# Changes to a minibinder for V-type ATP synthase subunit F

The target is V-type ATP synthase subunit F from a Methanoregulaceae archaeon.

Target sequence: MKIAVIGNERMVWGFSLAGLKEGMITDSAHEAADAISRWVRDPGIGIILISLPLADTIRPYLTRVRLERRLYPLILELGETGGISGVSSRVEEELLRMVGMTTGESG

Starting binder sequence: PSEEELKEFAKIRAELFERLEELLELIAEAKEKGDEEGAKKLIKLTEKMKEEVRKLREKYPEFAPAFNAILIIAEALKEALREQ

Predicted complex (target, then binder):
């Protein structure tokens, strides 16, 4: 099973360093709801990590999804950066470049 | 970090993440079957993995952000067990 993450750049980038490959950087409620809708239908996705600010923008939708789903995927809400005391360091940027992630940021 | 250090870290990271994904699958199976004792054992294994990761973080401080992310995912696995 895979783990997906959706939130701001810092959160998604931090989990990408851990090896997580299913991620979306967005602050759009529409994009977040759309991505979660796709992931909940994907039997390969076991956990979705979402930032609390983003989750708040789609709270009615998340409530409905949880009522319809018993076990998978588990939707976990994390603080704004997912609790990562991440800093944009050159080491993090080099690791992302080496594994094929872009370093282009619009922050 | 040197290219050698980055390659070694990438190998360690991949092994740790594979273990996280294996733990997720086992935890999901235990919950699906209602196996509370199995789930408790998996929580303990997850805690032991977190201890291993903290030691690796001390050994490789230049890669701490990646180890911190792994620790957060491991904690998320434990919270997944408690939300049901």
């Amino acid at each position: 099973m895979k783990i997906a993450v959706i939130g701001n750049e810092r959160m998604v980038w931090g989990f990408s360093l851990a090896g997580l490959k299913e991620g979306m950087i967005t602050d759009s409620a529409h994009e977040a709801a759309d991505a979660i809708s796709r992931w909940v239908r994907d039997p390969g996705i076991g956990i979705i990590l979402i930032s609390l600010p983003l989750a708040d923008t789609i709270r009615p939708y998340l409530t409905r999804v949880r009522l319809e789903r018993r076990l998978y995927p588990l939707i976990l809400e994390l603080g704004e950066t997912g609790g990562i005391s991440g800093v944009s360091s050159r080491v993090e940027e080099e690791l992302l470049r080496m594994v094929g992630m872009t370093t282009g940021e619009s922050g | 970090p040197s290219e050698e250090e980055l390659k070694e870290f990438a190998k360690i990271r991949a092994e740790l993440f594979e273990r996280l994904e294996e733990l997720l699958e086992l935890i999901a199976e235990a919950k699906e079957k209602g196996d509370e004792e199995g789930a408790k054992k998996l929580i303990k294994l997850t805690e032991k993995m977190k201890e291993e990761v903290r030691k690796l973080r001390e050994k490789y401080p230049e890669f701490a952000p990646a180890f911190n992310a792994i620790l957060i995912i491991a904690e998320a696995l434990k919270e997944a067990l408690r939300e049901q």

Every structure and binding outcome here is a computational prediction, not an experimental observation.

1. We begin with A28V+A80L, for which we'd expect much stronger binding than the starting design's. Binder position 28, in helix 1, still rests against the target's M1 and Y72, and position 80, in helix 3, against the target's L74. The partners are the same, so the larger hydrophobic side chains probably fill the space beside them better than alanine does. The binder's E21 also gains a hydrogen bond to the backbone of target I3. We can't divide the credit between the changes, and both go into the current lead.

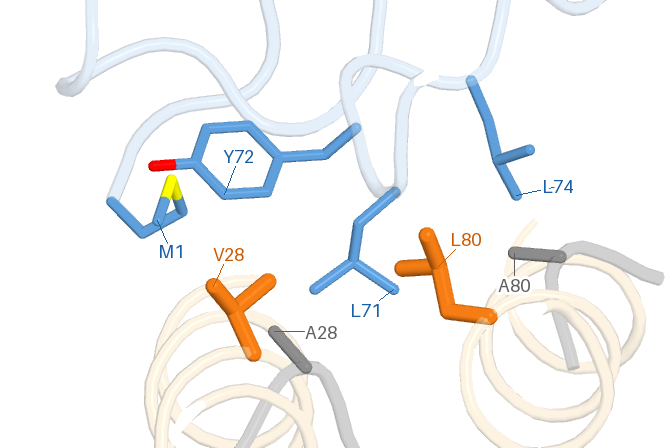
A28V+A80L beside target M1, L71, Y72 and L74, with old side chains in gray, new ones in orange and target residues in blue. Each close-up shows one of several predicted models, with close polar atoms joined by dashes; a bond that most other predictions lack is treated as absent in the text.

2. L6A, placed in the current lead, is predicted to favor binding. The leucine, in helix 1, touches target E94, L95 and M98, while alanine reaches only M98. The binder shifts, giving up contacts from its K7 and F9 and a hydrogen bond from its R13. In exchange, its R13 and F17 meet target G19, and its L24 meets target I3. Trimming this side chain may let the rest of the helix settle more comfortably. We keep L6A.

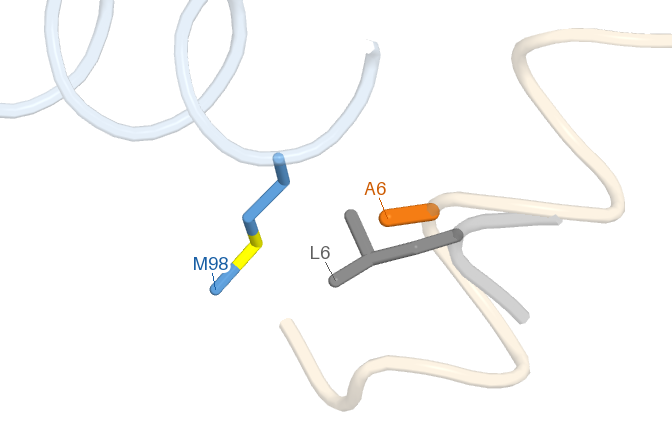
L6A near target M98, with the old binder laid onto the new pose.

3. Swapping in F63I is expected to leave a much weaker binder. F63 sits in a binder loop and leans on target L95. With isoleucine there is no reliable placement of the binder, so we have no new contacts to read. Perhaps the shorter, branched side chain cannot replace the ring, either against the target or in supporting the loop. F63 stays.

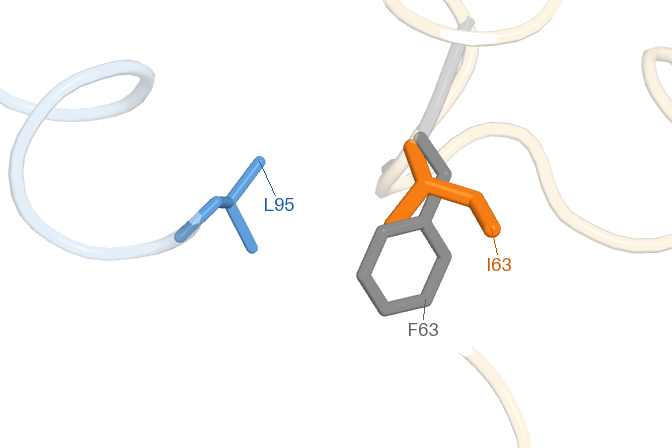
F63I near target L95, with the variant laid onto the earlier pose.

4. The E79D variant is compared with the current lead, and its modelled binding is judged far worse. The glutamate, in helix 3, lies against target L74. Aspartate has the same charge but is one carbon shorter, and it makes no lasting contact, which suggests that reach matters here. The binder's R13, A69 and I73 also lose touch with target L17, F15 and I3, respectively. We drop the change.

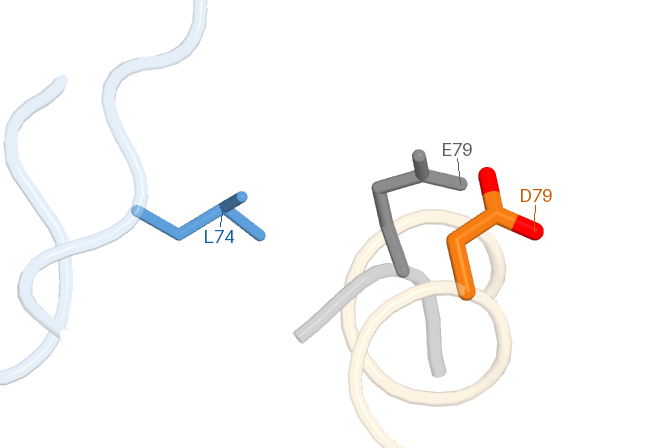
E79D beside target L74.

5. With V28L+P65R, predicted binding heads sharply downward. In the current lead, V28 touches target M1 and Y72, and P65, in helix 3, touches target V87. The variant finds no dependable docking position. Leucine may fit poorly where valine sits, or trading a rigid proline for a long, charged arginine may disturb the start of helix 3. Neither change is kept.

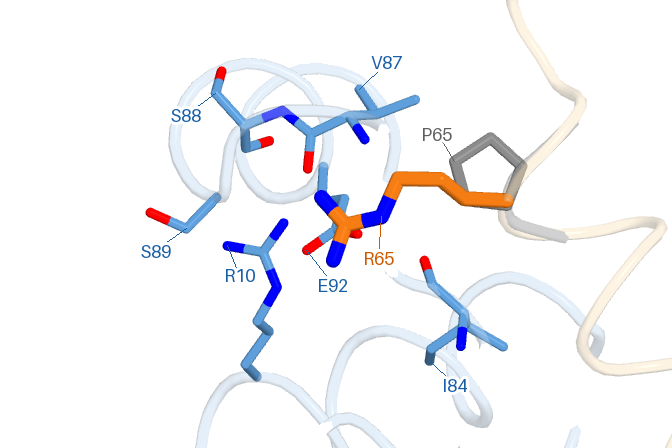
P65R near target I84, V87, S88 and E92, with the variant laid onto the earlier pose.

6. For the E83S variant, we'd expect stronger binding than the current lead's. This removes a negative charge from the binder's C-terminal tail. Neither glutamate nor serine holds a stable contact with the target, so the contacts don't explain the gain. E83S is carried forward.

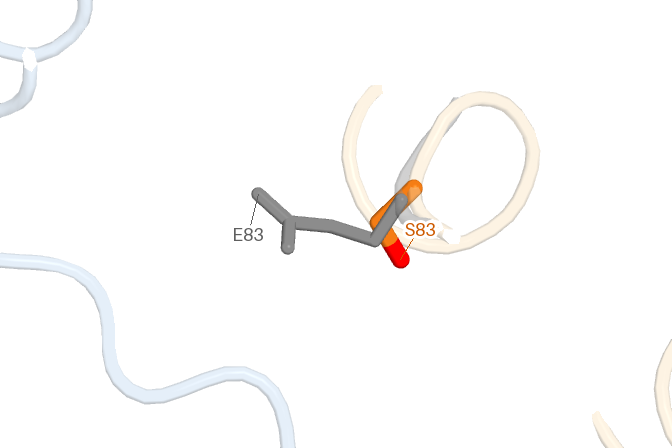
E83S, with the old binder laid onto the new pose and no target residue close enough to draw.

7. It seems from the prediction that E21D+L77V is strongly unfavorable to binding. The binder's E21, in helix 1, forms a salt bridge with target K2, and its L77, in helix 3, just grazes target I47. Both side chains get shorter, and the bound arrangement becomes uncertain. Aspartate may fall short of the lysine, and both replacements are poorer helix formers, but we can't single out a cause. The current lead stands.

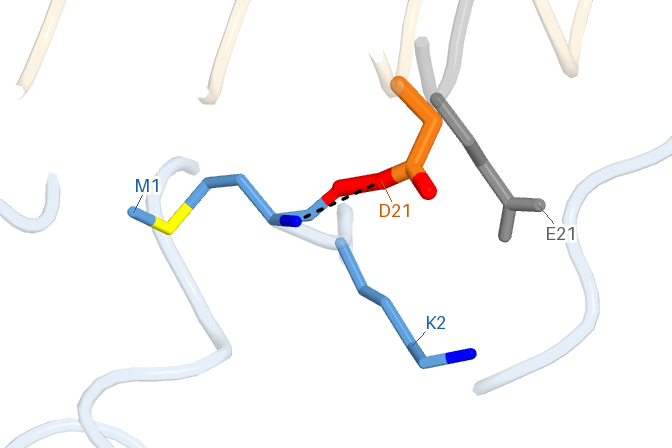
E21D beside target M1 and K2.

8. Putting in A76S+L80Y is predicted to give a far weaker binder. These helix 3 positions face hydrophobic target residues, with A76 against I47 and L80 against L74. The variant cannot be placed with confidence. Serine brings a hydroxyl to a nonpolar surface, and tyrosine brings both a hydroxyl and bulk, so either could be the trouble. We set both aside.

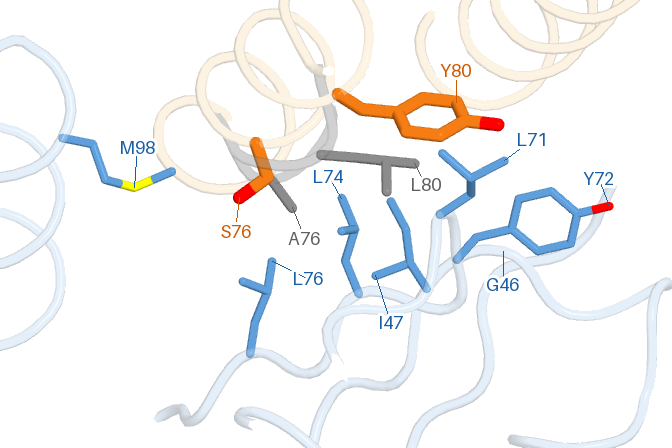
A76S+L80Y among target residues including I47, Y72, L74 and L76.

9. Set against the current lead, R57F+N68D+E75K is computed to bind less well. Binder positions 57, in helix 2, and 75, in helix 3, have no persistent target contact before or after. N68, also in helix 3, only brushes target G83 and G86, whereas aspartate touches target I84 and hydrogen bonds with S85, including its backbone. Added contacts evidently don't guarantee a gain, and they leave this loss unexplained. None of the changes is kept.

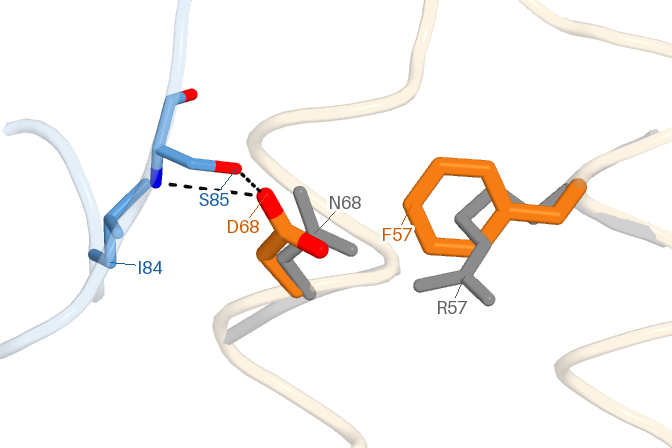
R57F+N68D with target I84 and S85, the old binder laid onto the new pose.

10. For F17I, the predicted direction of binding is steeply downward. The binder's F17, in helix 1, spreads across target A18, G19 and L20. With isoleucine, no convincing complex emerges. Being hydrophobic is apparently not enough, and a side chain that branches right beside the backbone may lack the reach or shape for this patch. F17 remains.

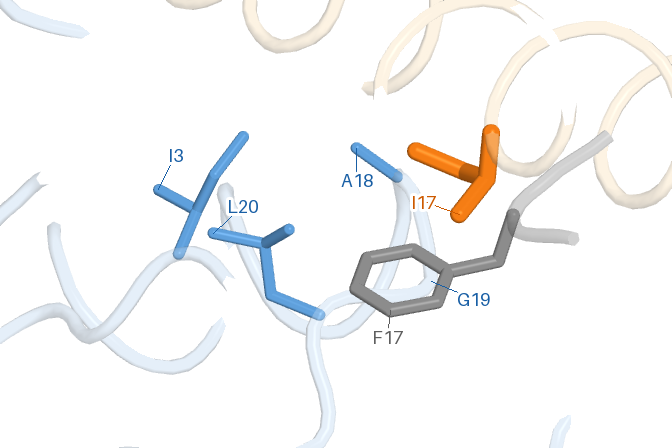
F17I beside target I3, A18, G19 and L20.

11. For R57T, we'd expect binding on par with the current lead's. Neither residue at this helix 2 position engages the target steadily, which fits the indifference to losing a long, positive side chain. The change is not adopted.

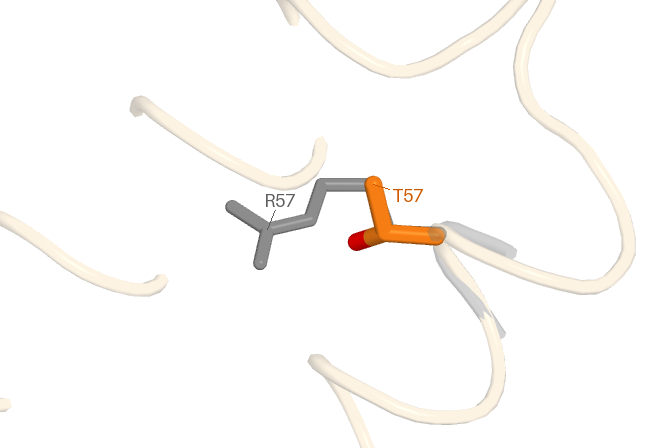
R57T, with the old binder laid onto the new pose and no target residue within drawing distance.

12. V28Y+E32L+N68F appears, as modelled, to be very unfavorable to binding. In helix 1, tyrosine keeps valine's partners, target M1 and Y72, adds G46 and L71, and hydrogen bonds to the target backbone at G46 and L74. Binder position 32 goes from skimming target L71 and Y72 to resting on L71. In helix 3, F68 trades asparagine's faint contacts for target I84, E92 and L95. But the binder moves, and its I72 and A76 lose target G83 and I47, respectively. The added bulk may be levering it out of a better seat. We discard all three.

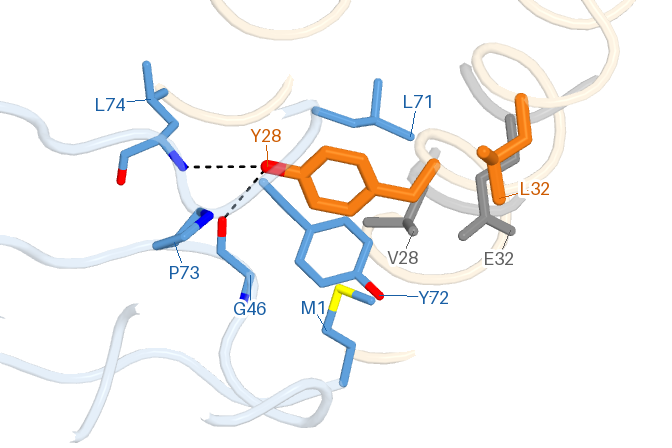
V28Y+E32L among target residues including M1, G46, L71, Y72 and L74.

13. Swapping in K55E+A69N+E79V is expected to make a stronger binder. In helix 3, N69 keeps alanine's contact with target F15 and adds a hydrogen bond to the backbone of target G14. V79 sits against target L74, which the glutamate by now touches only lightly. Valine is short too, so the trouble with aspartate here may have been too little nonpolar surface more than length alone. Position 55, in helix 2, has no steady target partner either way, and the binder's F9 gains target L17. The credit belongs to the group, and all three enter the current lead.

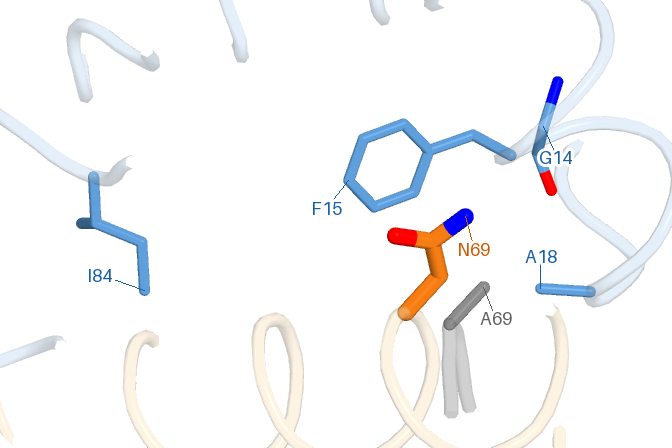
A69N beside target G14, F15, A18 and I84.

14. The R13K variant is weighed against the current lead, and its predicted binding is worse. Lysine at this helix 1 position keeps the positive charge and the same target partners, L17, A18 and G19, so the contacts give no clear reason. Arginine's broad, flat tip may simply cover that surface better. We keep R13.

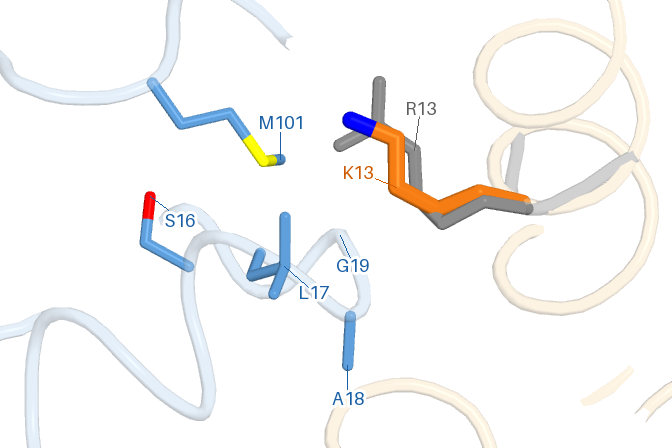
R13K near target L17, A18 and G19, with the old binder laid onto the new pose.

15. With E55K+N69V, computed binding falls a long way, and the binder has no trustworthy position on the target. E55K restores a helix 2 lysine that earlier leads tolerated, so suspicion falls on N69V, although it isn't tested alone. Valine cannot make asparagine's side-chain hydrogen bond to target G14. Alanine couldn't either and still docked, so valine's branched shape may also sit badly beside target F15. Neither change goes forward.

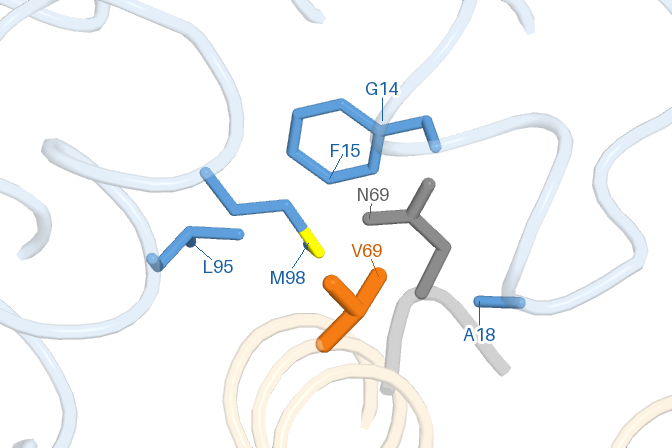
N69V with target G14, F15, A18, L95 and M98.

16. For F17M, we'd expect about the same binding as the current lead's. Methionine holds on to target G19 and L20 but loses A18, while the binder's P65 and I73 pick up target V87 and L20, respectively. A long, flexible side chain seems able to stand in for the ring where isoleucine could not. With no clear gain, we stay with F17.

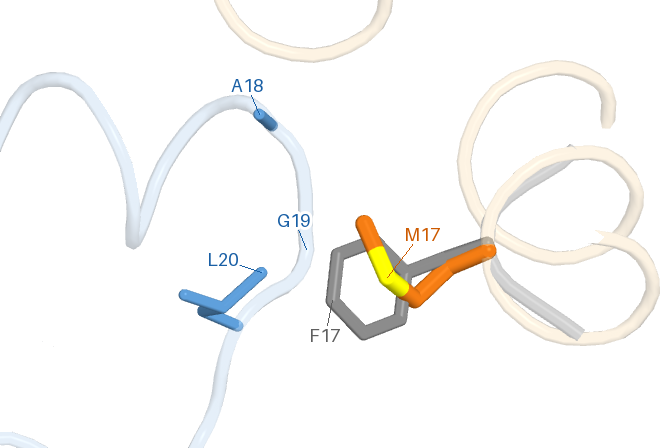
F17M beside target A18, G19 and L20, with the old binder laid onto the new pose.

17. R54Q, placed in the current lead, is predicted to make little difference to binding. Neither arginine nor glutamine keeps contact with the target from this helix 2 site, much as we saw at position 57. The current lead is unchanged.

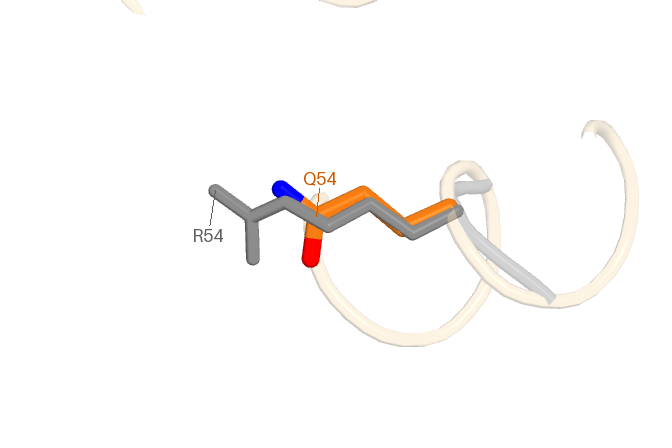
R54Q, with the old binder laid onto the new pose and no target residue near enough to show.

18. Swapping in R13Y is expected to weaken binding greatly. Tyrosine keeps target L17 and A18 but exchanges G19 for I84, and the binder shifts. Its F17 gains target I3 and F15, and its E21 rests against target K2. Meanwhile its F17, L24 and A66 lose target G19, I3 and L17, respectively. The rigid ring probably pushes helix 1 into a less suitable position. We leave this change out.

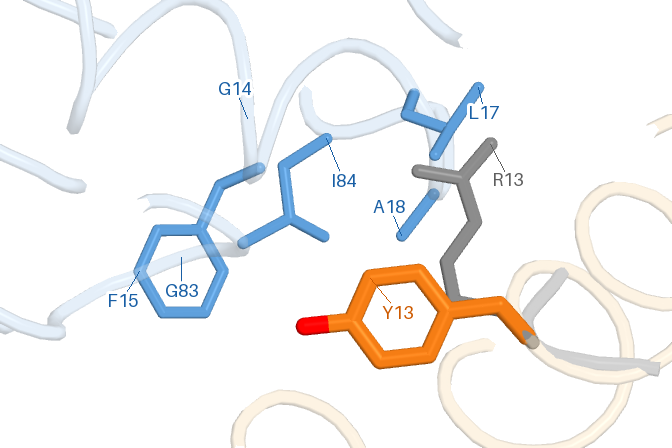
R13Y near target F15, L17, A18 and I84, with the old binder laid onto the new pose.

The best design is the lead from trial 13, carrying L6A+A28V+K55E+A69N+E79V+A80L+E83S. It is predicted to bind far better than the starting design, and its interface is modelled with confidence.

Final binder sequence: PSEEEAKEFAKIRAELFERLEELLELIVEAKEKGDEEGAKKLIKLTEKMKEEVRELREKYPEFAPAFNNILIIAEALKVLLRSQ

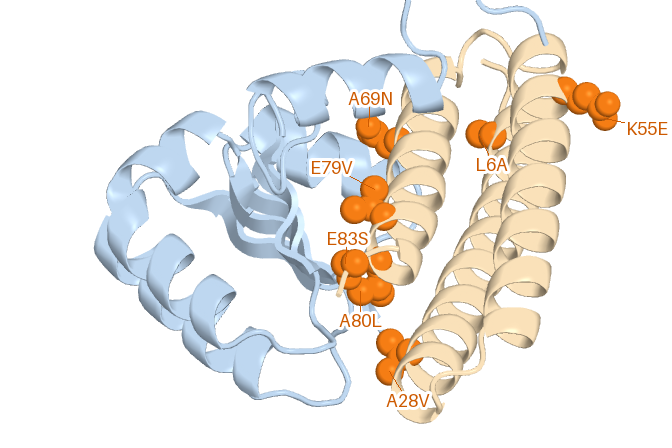
The whole final complex, with the target in pale blue, the binder in pale orange and side chains that differ from the start as orange spheres.

So what does this target want? The predictions favor a largely hydrophobic face built from binder helices 1 and 3. On helix 1, they favor arginine at 13 over target L17, A18 and G19, phenylalanine or methionine at 17 over target G19 and L20, and valine at 28 against target M1 and Y72. Alanine is preferred to leucine at 6. The binder's L24, against target M1, I3, G46 and I47, and its E25, hydrogen bonded to the target's M1 backbone, also belong to this face but are never varied.

On helix 3, the favored set has asparagine at 69, bonding to the backbone of target G14, and valine at 79 and leucine at 80 against target L74, although each arrives with other changes. Between them, the binder's unchanged I72 and I73 cover target F15 and nearby hydrophobic residues.

The predictions argue against isoleucine at binder positions 17 and 63, lysine or tyrosine at 13, and aspartate at 79. Less directly, the combined changes warn against residues larger than valine at 28, valine at 69, shortening 21 and 77, and hydroxyl groups at 76 and 80. Overall, they favor modest side chains that suit the existing fit over bulky ones that add contacts while displacing the binder.